# Side-chain replacements in an antibody Fv modelled against Endonuclease V

The surface of Endonuclease V covered by this antibody Fv consisted mainly of two helical stretches and the loop between them. The helices presented a largely hydrophobic face to the light chain, while the loop and its neighbours offered exposed backbone and positive charges to the heavy chain. All structures and effects described here were computed, and none was measured by experiment.

Target sequence: MNIFHFDTNPAKSAQYHCDKHVVKMCVEYCQILSTVSRLNGCDQEILYKATHKNHPCVVWAMQSRQNYEFLLDLVIELFGEYTYRYGKVHASSRVIPALIDNISKIPLGANKLTPFVAVMPGRILHTNVINEYRSLYKNEKAHMAKWTGRGIPFFMK

Starting design: VH: EVQLVESGGGLVQPGGSLRLSCAASGFTLSNSEIHWVRQAPGKGLEWVASIDLDIGSTSYADSVKGRFTISADTSKNTAYLQMNSLRAEDTAVYYCARDDFTDDDDGTYTIEPGAYWGQGTLVTVSS VL: DIQMTQSPSSLSASVGDRVTITCRASQSIYFFLAWYQQKPGKAPKLLIYSANLLASGVPSRFSGSRSGTDFTLTISSLQPEDFATYYCQQQLFKPYTFGQGTKVEIK

This is the structural model for those sequences.
């Protein structure tokens, strides 16, 4: 489980997701947001089941309303990216209205966007997260990563 | 050949009841959302109700809440709109519509909202 | 409820004209917007969904675009079969409200 922070702008970050991650992370980001919603008393049946409550990505998303909103913006942009690359609408987008309705139920918490988290094998990082994920792609995903209808991200070169 | 066929419309007096049916053929209703949309004579489109057949969740426009009930019988591939306490302003052509829900070859489901519509059934509420 | 304000309410055009119809949402609906065509005595037909995706079997002269809460349906070269009423519908929050319609008539 990861939140692939490739940029501070959610739209740019979504565009940098490779094809496989566009498909996969539409579901996983909705699962994280659904877990945060359910942990805060939301119970709409369309939400995914709460899971991985202690995972660093869920813990990060729980830290503030602004973190929840950031991930929500990212996944909405990622659904847009799925549509751009594949000419179809990902069915997990049906969860989005409930996630938006739930924003007011998410505690303010730290009342700011807190430092991102990177989850790597054997380590968890709270600094330089964007560069860590960009490096992950450049060093470990270059052989299999594709960006249908997009140029290769600048950080892959 | 995907088809939706509405039936059960007709003339009814104010305070009366009708039950509309939306029979689906050429596909299975499962994992889709069914909508009822109405159009008063010479007027625009108004969304009335929906049912999510995967989870059974229902929703209604305020103008019909408490008077209309949407339901479905997936074994008969049919959705229903039970209309009670009918009023003159309920006079309209009633359409059923559904989303197209497809298992994509990348391991996901995709959706085309409002892809299929029936021909409509006329409901006239008049004394 | 989300209000959808559609303009113009009617227009007259000739075959071959470029036609633009706009729809404004009263709040953000992201890309959750569809366009329908309806001919007299017929059911609505889906043209565009997700703001800019062409529905199956719809000619490429139809296109959709979004700028914030403003949505545009464009017909690049109007054909005789395109004289109809057009509706937008927001598909984010129930009730899934429609615009009031735009009638496209033969000049």
């Amino acid at each position: 489980m990861n939140i692939f922070h490739f940029d501070t702008n959610p739209a740019k970050s979504a565009q940098y997701h490779c094809d496989k991650h566009v498909v996969k992370m539409c579901v996983e980001y909705c699962q994280i947001l659904s877990t945060v919603s359910r942990l805060n008393g939301c119970d709409q049946e369309i939400l995914y089941k709460a899971t991985h409550k202690n995972h660093p990505c869920v813990v990060w998303a729980m830290q503030s309303r602004q973190n929840y909103e950031f991930l929500l913006d990212l996944v909405i942009e990622l659904f847009g990216e799925y549509t751009y690359r594949y000419g179809k609408v990902h069915a997990s987008s049906r969860v989005i209205p409930a996630l938006i309705d739930n924003i007011s139920k998410i505690p303010l918490g730290a009342n700011k966007l807190t430092p991102f988290v990177a989850v790597m094998p054997g380590r968890i990082l709270h600094t330089n997260v964007i560069n860590e994920y960009r490096s992950l792609y450049k060093n470990e995903k270059a052989h299999m990563a594709k960006w249908t209808g997009r140029g290769i991200p600048f950080f892959m070169k | 050949e995907v088809q939706l066929v509405e039936s059960g419309g007709g003339l009814v007096q104010p305070g009366g009841s009708l039950r509309l049916s939306c029979a689906a053929s050429g596909f299975t209703l499962s994992n889709s959302e069914i909508h009822w949309v109405r159009q008063a004579p010479g007027k625009g489109l108004e969304w009335v109700a929906s049912i999510d057949l995967d989870i059974g969740s229902t929703s209604y426009a305020d103008s019909v809440k408490g008077r209309f009930t949407i339901s479905a019988d997936t074994s008969k591939n049919t959705a229903y709109l039970q209309m009670n306490s009918l009023r003159a302003e309920d006079t309209a052509v009633y359409y059923c519509a559904r989303d197209d829900f497809t298992d994509d070859d990348d391991g996901t489901y995709t959706i085309e909202p409002g892809a299929y519509w029936g021909q409509g059934t006329l409901v006239t509420v008049s004394s | 409820d989300i209000q959808m304000t559609q303009s113009p309410s009617s227009l007259s055009a000739s075959v071959g004209d470029r036609v633009t119809i706009t729809c404004r949402a009263s709040q953000s609906i992201y890309f959750f917007l569809a366009w329908y065509q309806q001919k007299p005595g017929k059911a609505p037909k889906l043209l565009i969904y997700s703001a800019n995706l062409l529905a199956s079997g719809v000619p490429s002269r139809f296109s959709g675009s979004r700028s914030g809460t403003d949505f545009t349906l464009t017909i690049s070269s109007l054909q005789p079969e395109d004289f109809a009423t057009y509706y937008c519908q927001q598909q984010l929050f129930k009730p899934y409200t429609f615009g009031q319609g735009t009638k496209v008539e033969i000049k």

Residues are numbered sequentially along each chain. The prefixes H: and L: mark the binder's heavy and light chains, and residues without a prefix belong to the target. Each variant was made from, and compared with, the working design, meaning the best one up to that point.

## CDR-H3 and the light-chain aromatics

H:T110->Y came out far behind the starting design in the prediction. The threonine, in CDR-H3, had sat against Y82, K88 and V89, whereas the tyrosine variant could not be placed on the target with confidence. A large ring was probably hard to accommodate where the two loops ran so close together.

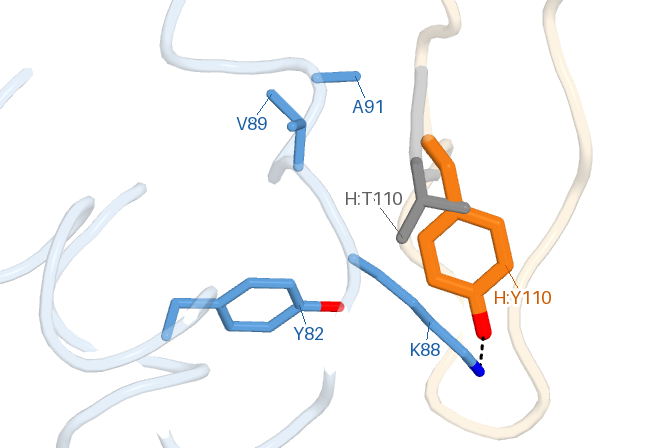
H:T110->Y beside Y82, K88, V89 and A91, with the old side chain in gray, the new one in orange and target residues in blue. The close-ups each come from a single predicted structure, whose polar contacts are dashed; only those that persist from model to model count as bonds in the text.

In CDR-L1, L:F32->M also fell far behind. Phenylalanine had touched both S93 and I96; methionine kept only I96, and the hydrogen bond from H:D106 to Y82 disappeared as well. A flexible chain, although hydrophobic, seemed a poor substitute for a flat ring against this helix.

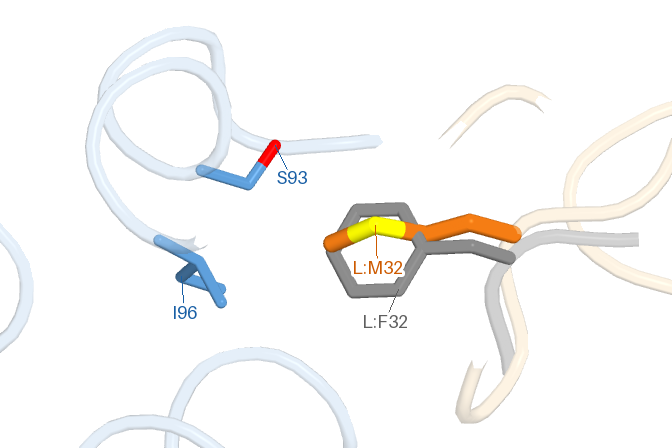
L:F32->M with target residues S93 and I96.

The prediction put L:Y30->A far behind the working design. This CDR-L1 tyrosine had spanned I76 and I100, one from each helix, and no reliable binding geometry emerged without it. A methyl group was presumably too short to cover the two isoleucines.

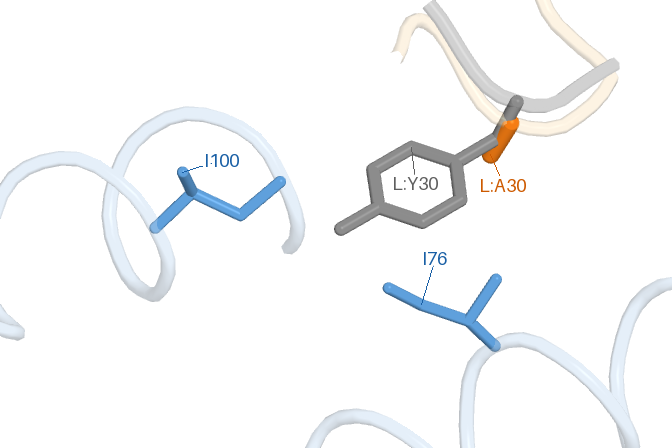
L:Y30->A near I76 and I100 of the target.

L:F93->N, in CDR-L3, trailed by a wide margin. The phenylalanine had rested on P97 and I100, and the placement of the asparagine variant was uncertain. Neither target side chain can hydrogen-bond to an amide, so a smaller, polar residue probably had little to gain there.

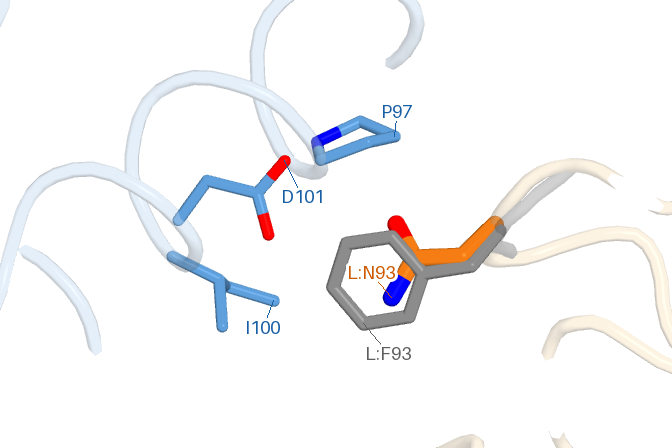
L:F93->N laid onto the earlier design's pose, with target residues P97, I100 and D101.

With L:F31->I, the design came out far behind. The CDR-L1 ring had lain against I76 and F79, but the isoleucine variant gave no dependable model of the complex. Because both residues are hydrophobic, the result suggested that reach or aromatic shape mattered beside F79.

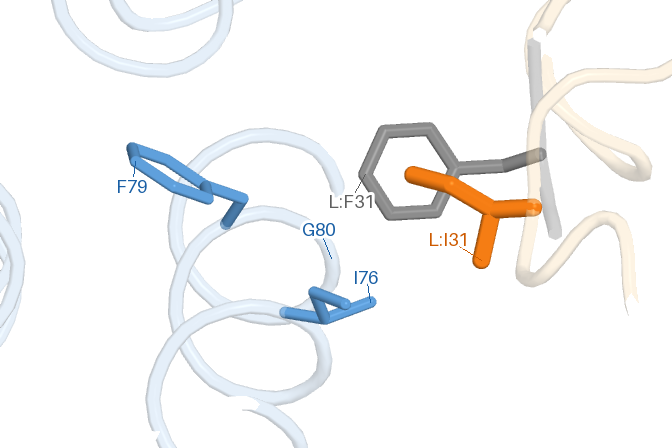
L:F31->I alongside target residues I76, F79 and G80.

## CDR-H3 and CDR-L3

H:D104->I came out behind in the prediction. The CDR-H3 aspartate had lain along K88 and formed a salt bridge with it, while isoleucine only grazed Y82 and K88. Nearby, H:D106 lost both its contact with V23 and its hydrogen bond to Y82. The replacement apparently gave up a charge pair without supplying enough packing in return.

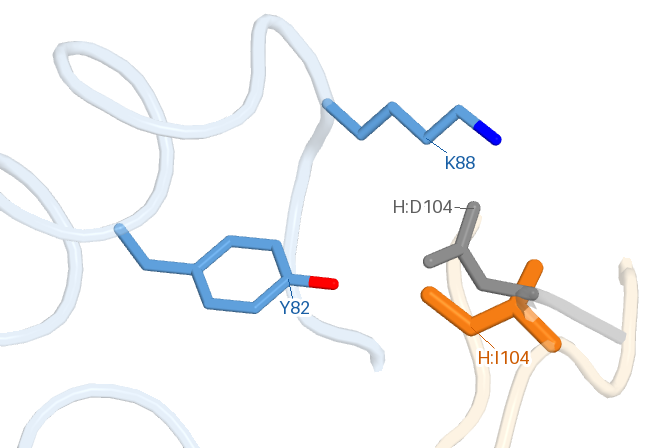
H:D104->I with Y82 and K88 of the target.

L:F93->L left the design far behind. The original ring had covered P97 and I100, and with leucine the Fv had no well-defined position on the target. Nonpolar character alone appeared insufficient here, perhaps because leucine lacks the broad face that an aromatic ring can lay against proline.

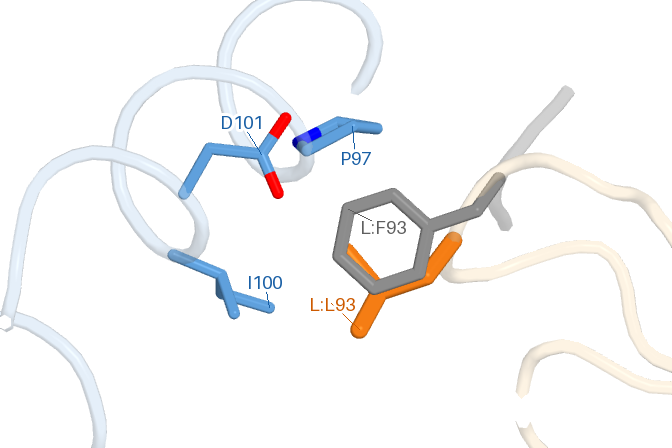
L:F93->L next to target residues P97, I100 and D101.

At the adjacent position, L:L92->Y finished far behind the working design. The leucine had shared P97 and I100 with L:F93; the tyrosine variant was modelled too uncertainly for new contacts to be assigned. A second ring may have crowded a patch that leucine already fitted.

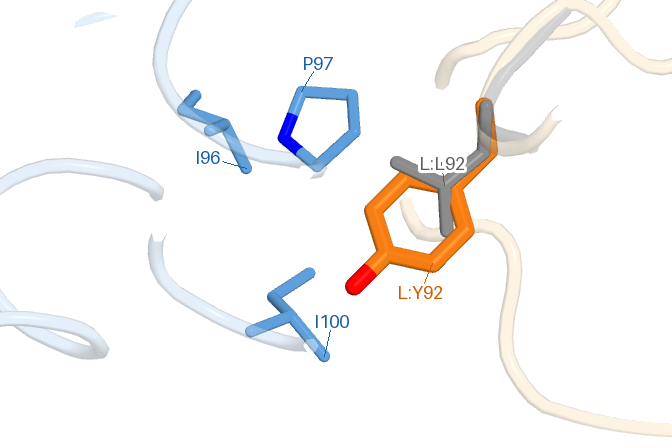
L:L92->Y superimposed on the earlier design's pose, with target residues I96, P97 and I100.

H:Y109->L came out ahead in the prediction and became the working design. The CDR-H3 tyrosine had engaged A91 through a hydrogen bond between the two backbones. Leucine retained that bond and also packed against A91. Elsewhere, H:I111 gained contact with A91 and L:F31 with G80, although H:D106 lost its hydrogen bond to Y82. The smaller aliphatic side chain plausibly let the loop settle more closely around the alanine.

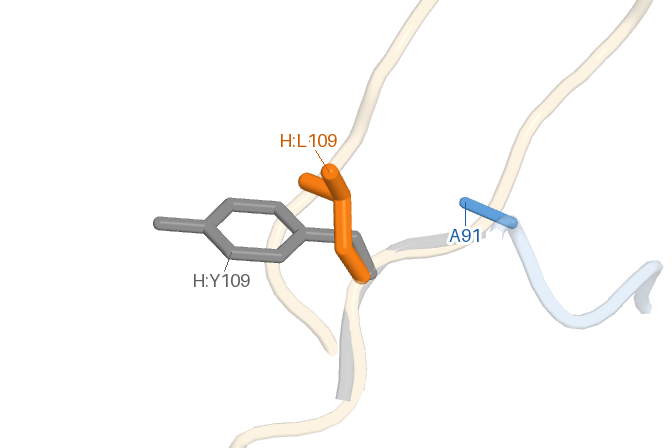
H:Y109->L beside target residue A91.

## The light-chain face and the target loop

The framework replacement L:Y49->W fell far behind the new working design. Tyrosine had contacted V89, and tryptophan reached both V89 and K88. However, L:L53 lost its own contact with K88, and H:F101 came away from A91. The larger ring seemed to win its extra contact by disturbing existing ones.

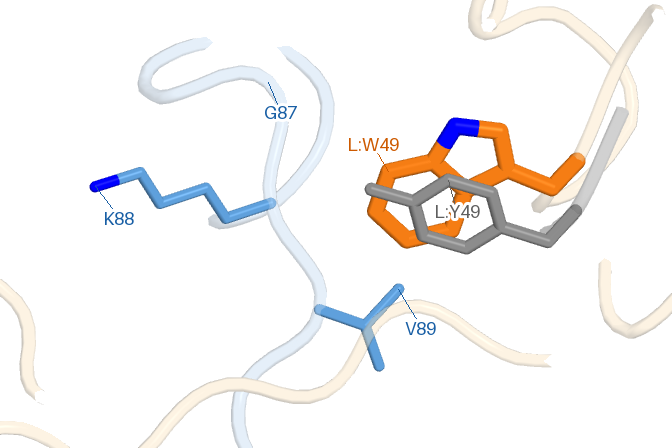
L:Y49->W with target residues G87, K88 and V89.

For L:F93->A, the predicted result was far behind. Alanine made no consistent contact with the target, giving up the packing on P97 and I100. A hydrogen bond appeared between L:Y30 and D73, but it apparently could not make up for the missing hydrophobic cover.

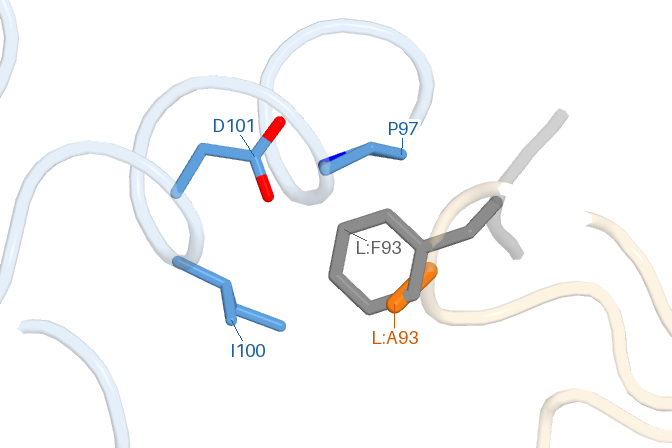
L:F93->A near P97, I100 and D101 of the target.

L:F32->I placed far behind as well. The phenylalanine had packed against S93 and I96, and no trustworthy arrangement was found for the variant. Since neither flexible methionine nor branched isoleucine could stand in, this site probably favored a planar ring.

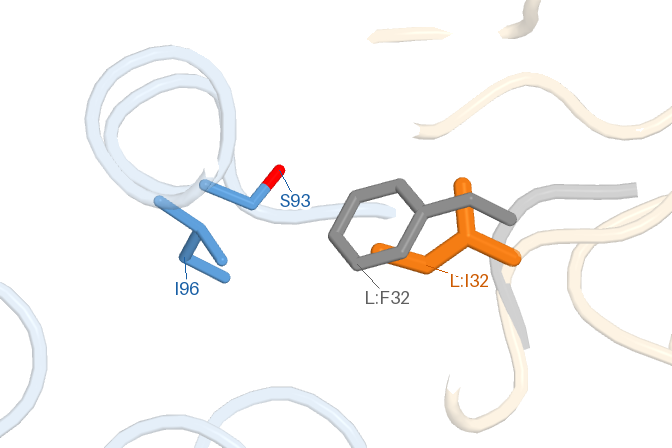
L:F32->I alongside target residues S93 and I96.

In CDR-H3, H:T110->D came out behind. Aspartate kept threonine's contacts with Y82 and K88 and added a hydrogen bond to Y82, while H:D54 gained a salt bridge with R94. The contact with V89 was lost. That loss, or the cost of partly burying a charge, may have outweighed the polar gains. Together with the tyrosine variant, this pointed to a site suited to a small, uncharged residue.

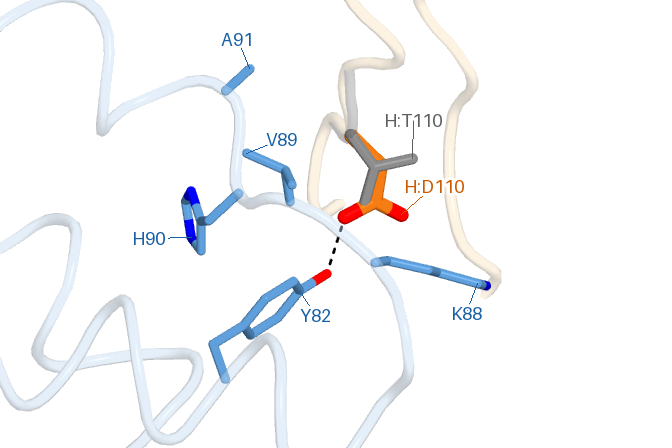
H:T110->D among target residues Y82, K88, V89, H90 and A91.

The variant L:F93->V ended up far behind the working design. Valine still touched P97 but no longer reached I100, and L:F32 lost contact with S93. As with asparagine, leucine and alanine, the likeliest reading was that this patch called for the size and shape of the full ring.

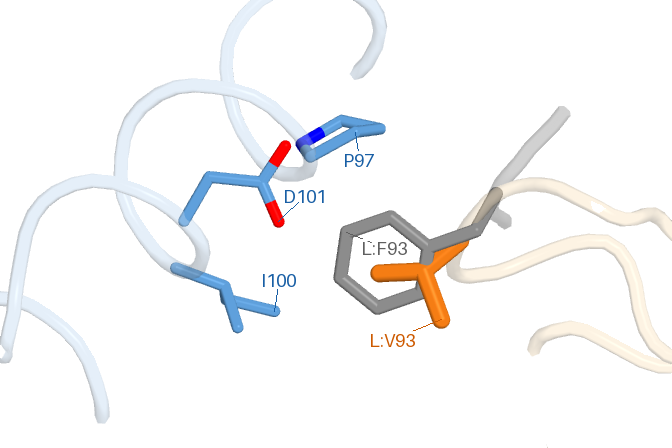
L:F93->V with target residues P97, I100 and D101.

## The acidic stretch of CDR-H3 and the CDR-L3 patch

H:D104->W came out about level in the prediction and was not carried forward. In the working design, the aspartate had hydrogen-bonded to Y82 in addition to its packing and salt bridge with K88. Tryptophan kept only the packing; H:D106 regained its bond to Y82, and L:F31 lost contact with G80. Unlike isoleucine, the broad indole may have covered enough of the lysine to offset the missing charge pair.

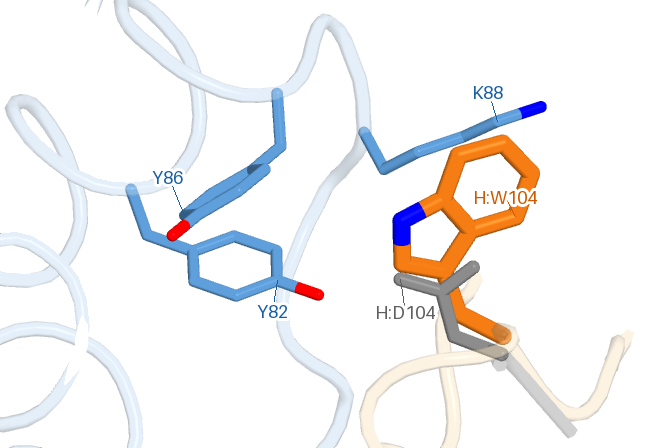
H:D104->W beside Y82, Y86 and K88 of the target.

One position earlier, H:D103->Y came out ahead and was added to the working design. Neither the aspartate nor the tyrosine touched the target consistently, so direct contacts did not explain the result. A salt bridge did appear elsewhere, between H:E33 of CDR-H1 and R94. Removing one charge from a run of aspartates might have altered how CDR-H3 sat, but that link remained conjecture.

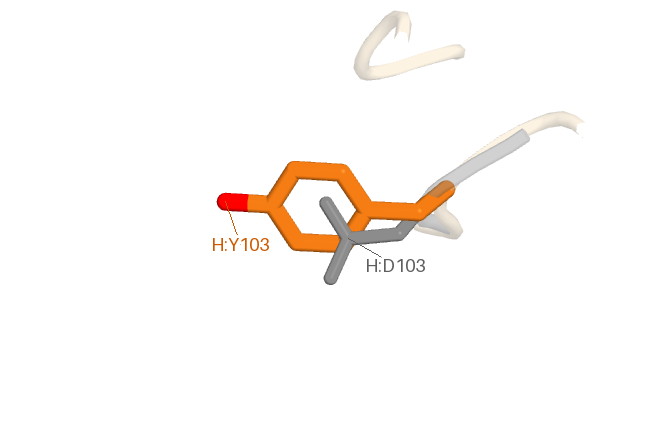
H:D103->Y, with no target residue close enough to be drawn.

L:L92->A dropped far behind in the prediction. The leucine had contacted P97 and I100, and the alanine variant could not be positioned reliably. With both a larger and a smaller residue faring badly, the site appeared to suit a hydrophobic side chain of intermediate size.

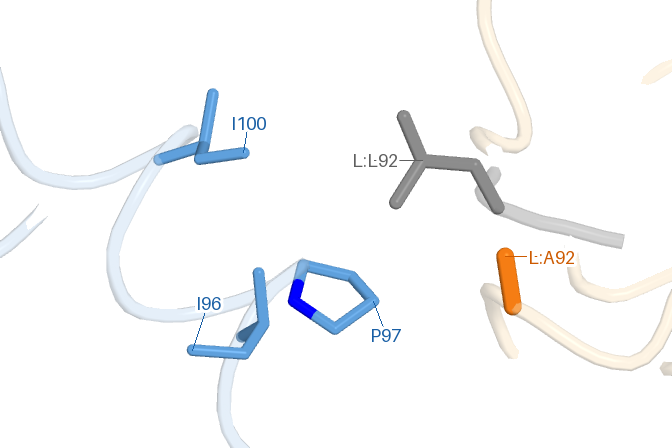
L:L92->A near target residues I96, P97 and I100.

## The interface as a whole

The best design overall was H:Y109->L/H:D103->Y. It came out far ahead of the starting design in the prediction, and its interface was modelled with confidence.

Final design: VH: EVQLVESGGGLVQPGGSLRLSCAASGFTLSNSEIHWVRQAPGKGLEWVASIDLDIGSTSYADSVKGRFTISADTSKNTAYLQMNSLRAEDTAVYYCARDDFTYDDDGTLTIEPGAYWGQGTLVTVSS VL: DIQMTQSPSSLSASVGDRVTITCRASQSIYFFLAWYQQKPGKAPKLLIYSANLLASGVPSRFSGSRSGTDFTLTISSLQPEDFATYYCQQQLFKPYTFGQGTKVEIK

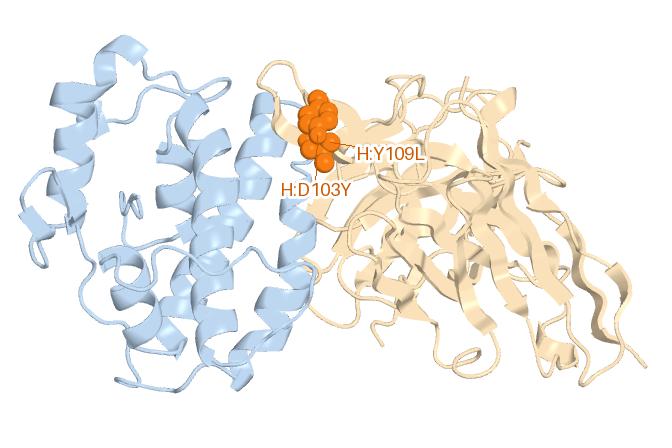
The whole final complex, with the target in pale blue, the binder in pale orange and the side chains that differ from the start as orange spheres.

On the helical face, the predictions favored keeping aromatic rings at L:Y30, L:F31, L:F32 and L:F93, with a leucine at L:L92. Together these covered I76, F79, S93, I96, P97 and I100. Every replacement tried in this group fell far behind, including those that preserved hydrophobic character, although exchanges of one aromatic ring for another were not tested there.

Along the target loop, they favored a close-fitting CDR-H3, with backbone hydrogen bonds from H:L109 to A91 and from H:I111 to V89. Leucine was preferred to tyrosine at H:109, and small, neutral threonine to tyrosine or aspartate at H:110. Acidic residues met the target's positive charges, H:E33 and H:D52 at R94 and H:D104 at K88, though tryptophan served about equally well at H:104. Tyrosine was preferred to aspartate at H:103 despite having no steady contact.

The changes to avoid, according to the predictions, were trading the light-chain rings for aliphatic or polar side chains, shrinking L:L92, adding bulk at H:T110, L:Y49 or L:L92, placing a negative charge at H:T110, and removing the salt bridge to K88 without packing to compensate.